Designing an antibody Fv against the La-type domain of LARP7

The HTH La-type RNA-binding domain of mouse La-related protein 7 sets aromatic rings among polar groups and flexible lysines. A binder must cover those rings while compensating any polar neighbours it strips of water. All structures and binding effects here are computed, not measured.

Target: RSRVKQVLADIAKQVDFWFGDANLHKDKFLREQIEKSRDGYVDISLLVSFNKMKKLTTDGKLIARALKSSSVVELDLEGTRIRRKKPLGERPKDE

Starting Fv: VH: QVQLQESGPGLVKPSQTLSLTCSFSGFSLKISLNEVGWIRQPSGKGLEWLAHIYWKNDKDYNPSLKSRLTISKDTSKNQVSLKITSVTAADTAVYFCAHVNEHLGEFSYWGQGTLVTVSS VL: DIQMTQSTSSLSASVGDRVTITCRASQSISKNLNWYQQKPGKAVKLLIYYASNLQSGVPSRFSGSGSGTDYTLTISSLQQEDFATYFCQQTYTDSLTFGQGTKLEIK

A model of the two together, with the target as the first chain:
């Protein structure tokens, strides 16, 4: 019971970190996935493939549930994709 | 200009501990997205993953070898170390370290490898 | 552990040929599949990650595809420098495993 609330909080914290400005400025792979989509959405199934997400859950519905109240990302109508609420800013210089 | 270089003893006697060091440049383990992993390859054989270490000091080990493996890092020196206890001839191999991308776990850049022979 | 099987251990082809190398996982790995090239005396090189993404600096003649348990690496027009051994690798589980390799020999 309380374990589910903790897992939901951990999922939201992880996704909010990945999609935050600081991470996206250095995270070329995720930035490119966002840029491939004209509307900026990323499939939740991609997030399920990330190693740190697999340690939390492989259930995409649980991920969608965790993100309903996120201040960083928003779900699409089907609840299967997410995007940043804030458009991606200017690209950082090559590292 | 990610670069990695392995160093090791070359020759180790059975039952001793094998110590390996990976020195790297072009990335940091002080921030997210980067990991370092170890892989080995016995002569003429396939690749076997050994261990990873993350920027927050989280670690993953190959379960079949976990009781004998210890991975650690020295952030001040940009180094990762691997120890393998109680070595036998089966541990004779070329040992590689590699940069690992955090998200999907691909080994994006490899060192040249260092041969370790376990022999009396 | 997930066993990765490359059914062909050695393959011969001519320069210019289209070459396909296959890899099968013992269970679904949801595209968590990478391809590597190993040449004697050289560092191992990542070619493809997440089944179909081309690594930076890898020639566009290399491509990857597949889903579930069945994955392929394709070289669309074989070049002299492509003589090498190719390994697949799954990253779906915490226990990373490689296929046993496919040696590509150029006639």

Numbering is sequential along each chain. Each design is compared with the baseline, the best so far.

The first design, heavy-chain E102D/L104I with light-chain N32S, gives a predicted affinity loss. In CDR-H3, aspartate trades a backbone hydrogen bond to target N51 for a salt bridge to K52, while isoleucine still meets target F29, S49 and F50. A bridge to target K55 also disappears, but no single replacement can be blamed.

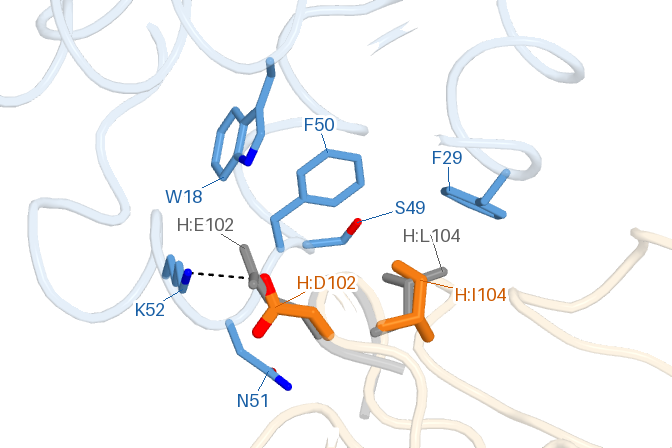
Heavy-chain E102D/L104I near target F29, F50 and K52, with old side chains gray, new ones orange and target residues blue. In every panel, a dashed line is a polar contact in that particular model; a bond that most other predictions lack is treated as absent in the text.

After heavy-chain L33N with light-chain Y92E/T93W, the binder is predicted to bind far more loosely. The CDR-H1 leucine lay against target K26 and D27; asparagine reaches only D27. The new glutamate pairs with target K54, apparently insufficient compensation, and the tryptophan finds no lasting partner.

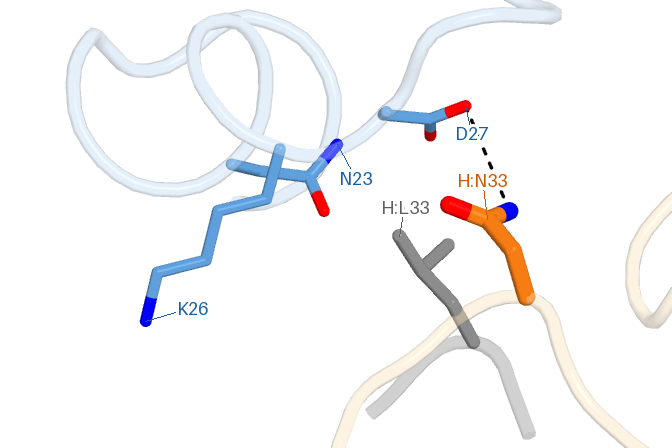
Heavy-chain L33N near target K26 and D27.

Were the binder to take on heavy-chain I31E/H103N, we would expect weaker binding. Asparagine keeps histidine's hydrogen bonds to target D27 and N51 and adds one to W18, but packs only against F50, where the ring also covered W18 and D27. Heavy-chain position 31 merely grazes target K26 either way.

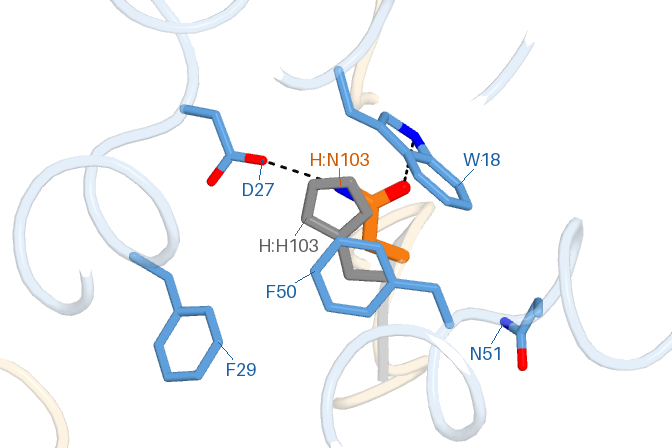
Heavy-chain H103N near target W18, D27 and F50.

Heavy-chain E102D/L104F with light-chain T93S seems to diminish modelled affinity. Aspartate again bridges to target K52 and loses the backbone bond to N51. Phenylalanine reaches no partners beyond leucine's, and heavy-chain L33 comes off target K26 and D27.

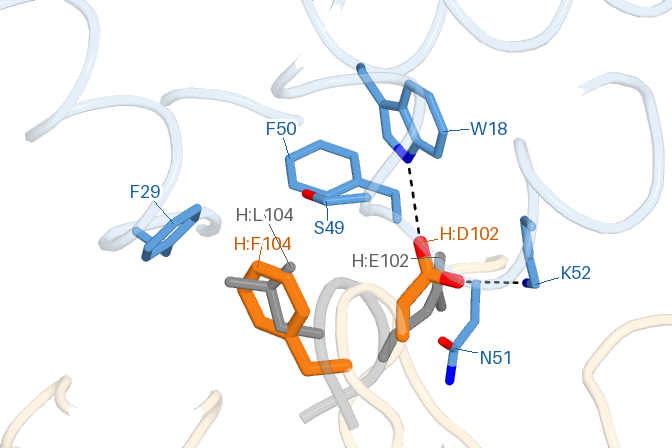
Heavy-chain E102D/L104F near target W18, F29, F50 and K52.

The heavy-chain D58T/E102L variant gives a large predicted affinity loss. Two acids near target K52 are removed, which plausibly spoils charge complementarity, but the complex is too uncertain to interpret.

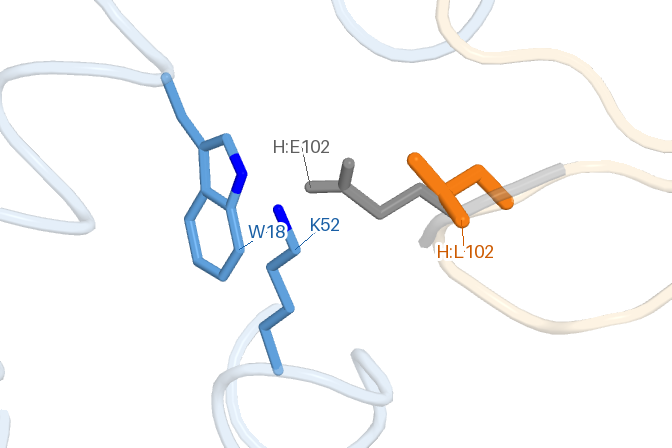
Heavy-chain E102L near target W18 and K52.

After heavy-chain K56D, the binder is expected to bind about as before, so the baseline stands. A previously unengaged CDR-H2 position now forms a salt bridge with target K52, perhaps offset by lost contacts to target F29, S49 and K54.

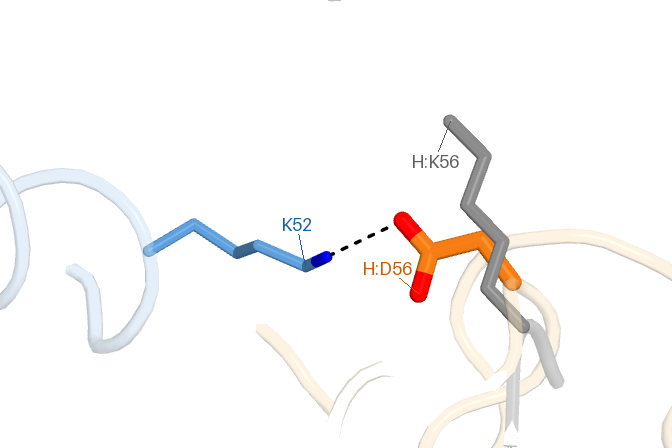
Heavy-chain K56D near target K52.

Were the binder to adopt heavy-chain I31E/H103N with light-chain D94L, predicted binding would improve. The heavy-chain pair was unfavourable alone, so D94L makes the difference. In CDR-L3, aspartate only brushed target K55, whereas leucine settles against N51 and K55, probably exploiting the lysine's hydrocarbon stem. All three replacements enter the baseline.

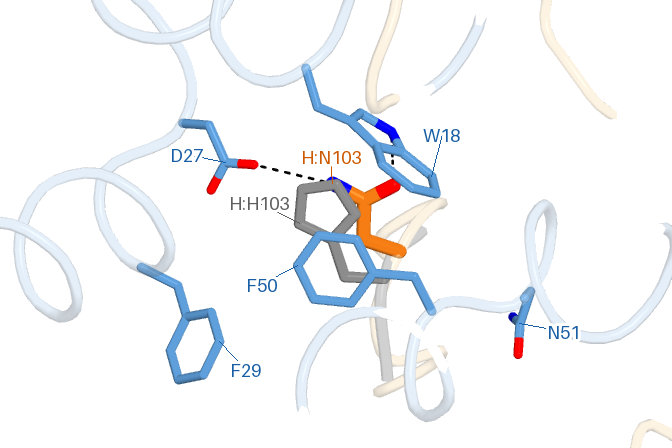
Heavy-chain H103N near target W18, D27 and N51.

Heavy-chain N103Q/L104V with light-chain Y50L seems to diminish computed affinity sharply. The original side chains together covered target W18, F29, L46 and F50. Reshaping all three may break that fit, though no reliable structure emerges to show how.

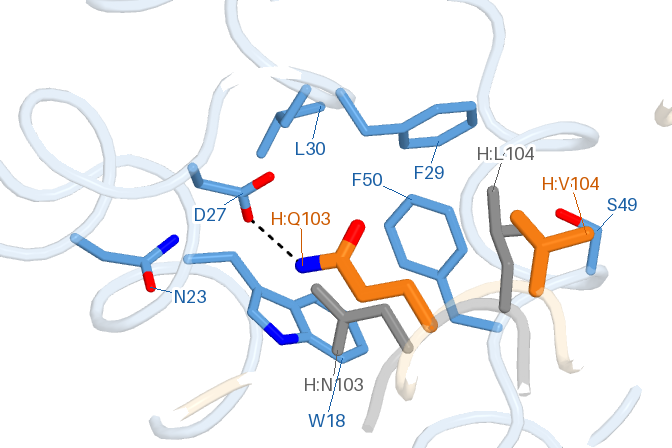
Heavy-chain N103Q/L104V near target W18, D27, F29 and F50.

The heavy-chain N103H variant gives a slight predicted gain and becomes the baseline. The restored ring gives up the hydrogen bond to target W18 but again packs against W18 and D27, apparently a marginally favourable exchange.

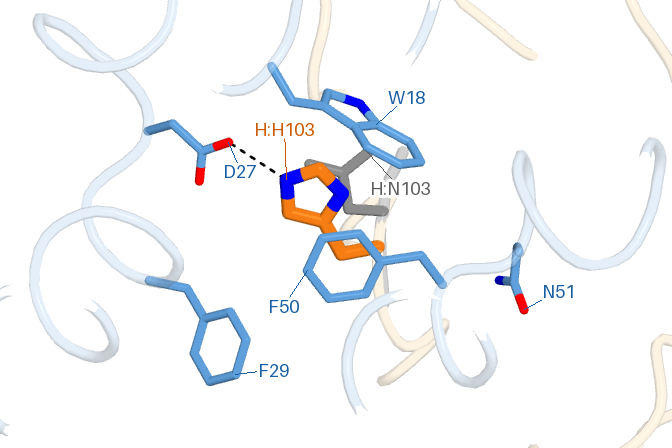
Heavy-chain N103H near target W18, D27 and F50.

After heavy-chain E35G/H103N, the binder is predicted to bind tighter, and both replacements carry forward. Asparagine simply undoes the previous small gain, so the credit falls to E35G in CDR-H1. Neither glutamate nor glycine there holds onto the target, suggesting an indirect effect, perhaps on loop positioning: heavy-chain Y54 moves its hydrogen bond from target K55 to N51.

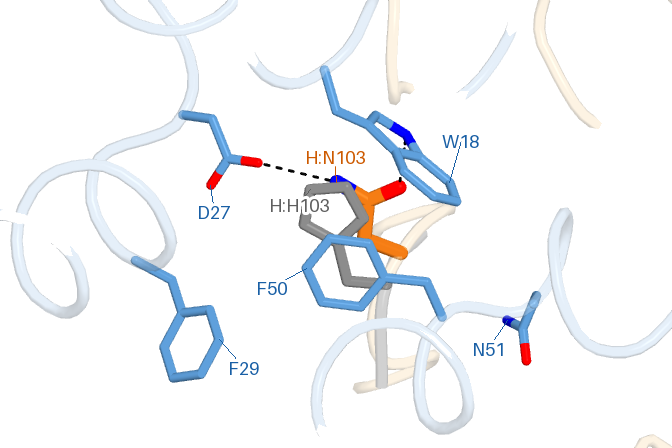
Heavy-chain H103N near target W18, D27, F50 and N51.

Were the binder to take on heavy-chain N103F with light-chain T93R, we would expect much weaker binding. Phenylalanine packs much as histidine did but cannot hydrogen-bond to target D27, probably leaving that carboxylate poorly satisfied. The arginine adds positive charge near target lysines without finding a partner.

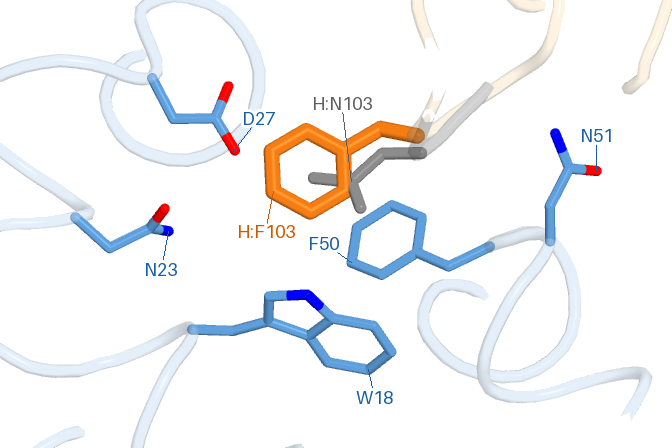
Heavy-chain N103F near target W18, D27 and F50.

Heavy-chain N103L with light-chain Y49W/N53V seems to diminish modelled affinity greatly. Leucine is roughly asparagine's shape but forfeits the hydrogen bonds to target W18 and D27. The framework tryptophan keeps tyrosine's contact with target F29, while valine loses the one light-chain N53 made.

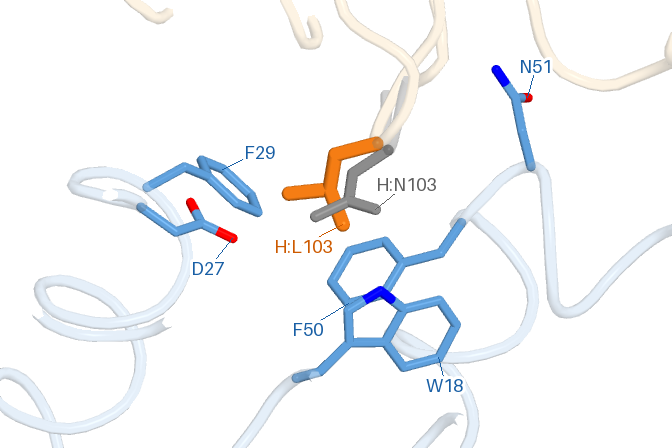
Heavy-chain N103L near target W18, D27 and F50.

The variant combining heavy-chain N103L with light-chain T91E/T93D gives a large predicted loss. Leucine now also reaches target F29, but the same hydrogen bonds are missing. Neither new CDR-L3 acid forms a salt bridge; the glutamate only preserves a backbone bond to target K54.

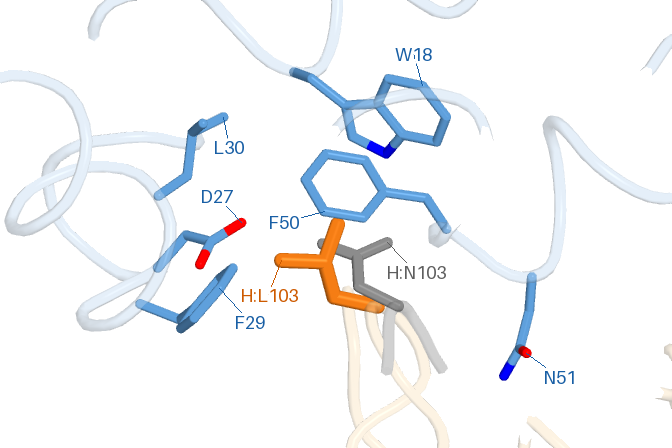
Heavy-chain N103L near target W18, D27, F29 and F50.

After heavy-chain K59Y with light-chain N32W/L94E, the binder is expected to bind far more loosely. This removes the asparagine bonded to target S49 and the leucine resting on target N51, K54 and K55. Tryptophan may also crowd the site, but the new geometry cannot be trusted.

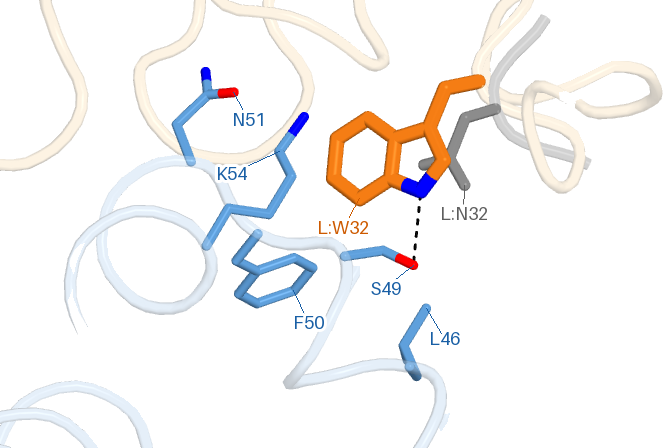
Light-chain N32W near target S49, F50 and K54.

Were the binder to adopt heavy-chain E31D, predicted binding would hardly change, so the baseline keeps glutamate. Aspartate turns a glancing contact with target K26 into a salt bridge, which may earn little more than it costs in lost hydration.

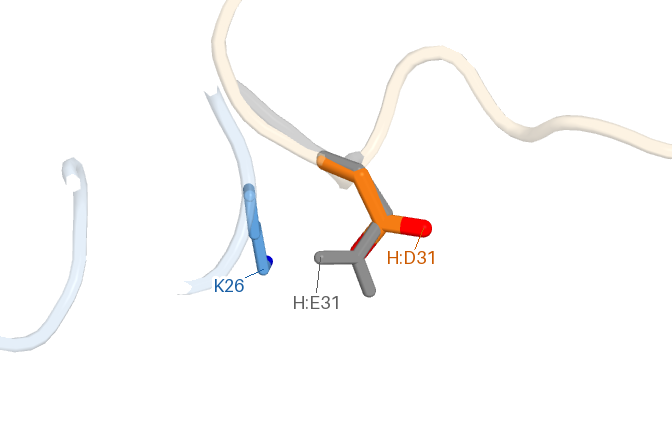
Heavy-chain E31D near target K26.

Heavy-chain L104Q seems to diminish computed affinity severely. Glutamine still touches target F29 and F50 and even hydrogen-bonds to S49, while light-chain bonds to target S49 and K54 vanish. Burying an amide against two phenyl rings is probably a poor substitute for hydrocarbon.

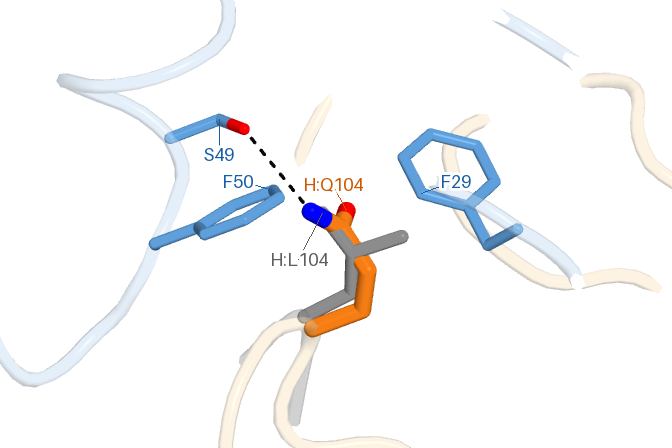
Heavy-chain L104Q near target F29, S49 and F50.

The heavy-chain Y54H/K56D/N57D variant gives a predicted affinity gain and becomes the baseline. Histidine packs against target N51 where tyrosine hydrogen-bonded. Heavy-chain D56 bridges to target K52, heavy-chain D58 gains a bridge to target K55, and heavy-chain position 57 stays unengaged. A more acidic CDR-H2 plausibly suits these lysines, but K56D alone was neutral on an earlier baseline, so the credit stays with the group.

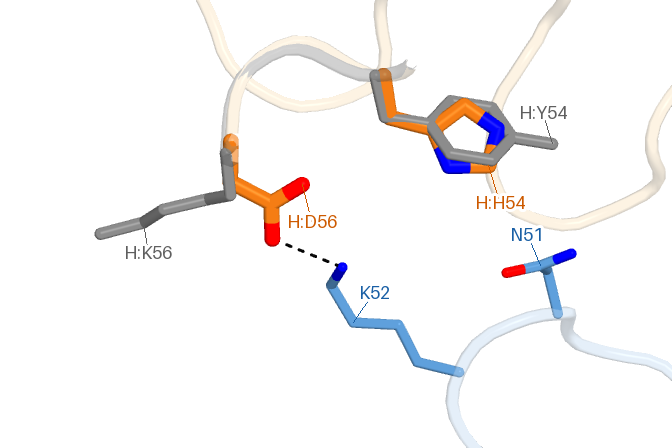
Heavy-chain Y54H/K56D near target N51 and K52.

After light-chain T93S, the binder is predicted to bind much as before, and the baseline keeps threonine. It only skimmed target K54, so losing that touch with serine presumably costs little.

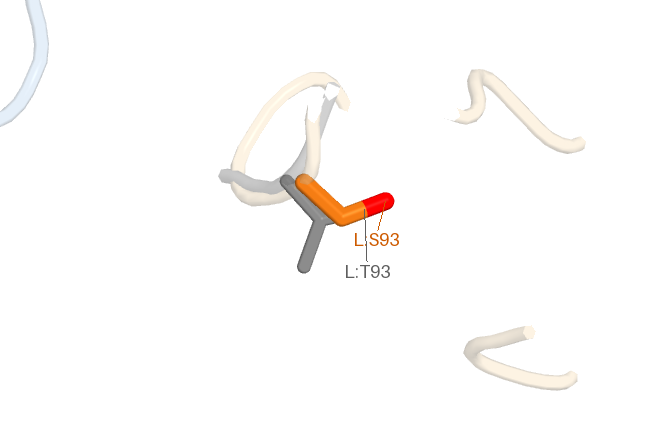
Light-chain T93S, with no target residue close enough to draw.

The best design overall carries heavy-chain I31E/E35G/Y54H/K56D/N57D/H103N and light-chain D94L. Its interface is confidently modelled, and its predicted binding is far better than that of the starting Fv.

Final Fv: VH: QVQLQESGPGLVKPSQTLSLTCSFSGFSLKESLNGVGWIRQPSGKGLEWLAHIHWDDDKDYNPSLKSRLTISKDTSKNQVSLKITSVTAADTAVYFCAHVNENLGEFSYWGQGTLVTVSS VL: DIQMTQSTSSLSASVGDRVTITCRASQSISKNLNWYQQKPGKAVKLLIYYASNLQSGVPSRFSGSGSGTDYTLTISSLQQEDFATYFCQQTYTLSLTFGQGTKLEIK

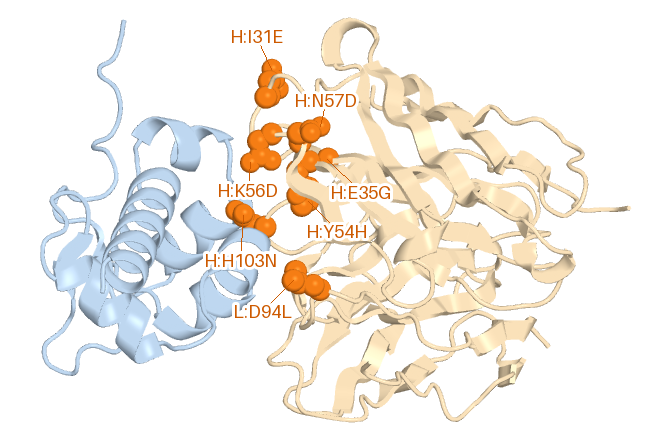
The final complex, with the target pale blue, the binder pale orange and side chains that differ from the start as orange spheres.

The predictions favor a CDR-H3 that pairs a polar anchor with a hydrophobic one. Heavy-chain position 103 wants asparagine or histidine, hydrogen-bonded to target D27 beside W18 and F50, and heavy-chain position 104 wants leucine against target F29 and F50. Around them, light-chain Y49 and Y50 cover target F29, heavy-chain L33 rests on target K26 and D27, and light-chain T91 and Y92 hold target K54 through backbone hydrogen bonds.

At the lysines, the predictions favor both charge and packing: an acidic CDR-H2, with heavy-chain D56, D58 and D60 facing target K52 and K55, and leucine at light-chain position 94 against target K54 and K55. Away from direct contact, glycine is preferred to glutamate at heavy-chain position 35.

They argue against glutamine at heavy-chain position 104 and, from combined replacements only, against nonpolar side chains at heavy-chain position 103 or removing the acids near target K52. An added salt bridge or hydrogen bond is not in itself enough to improve predicted binding.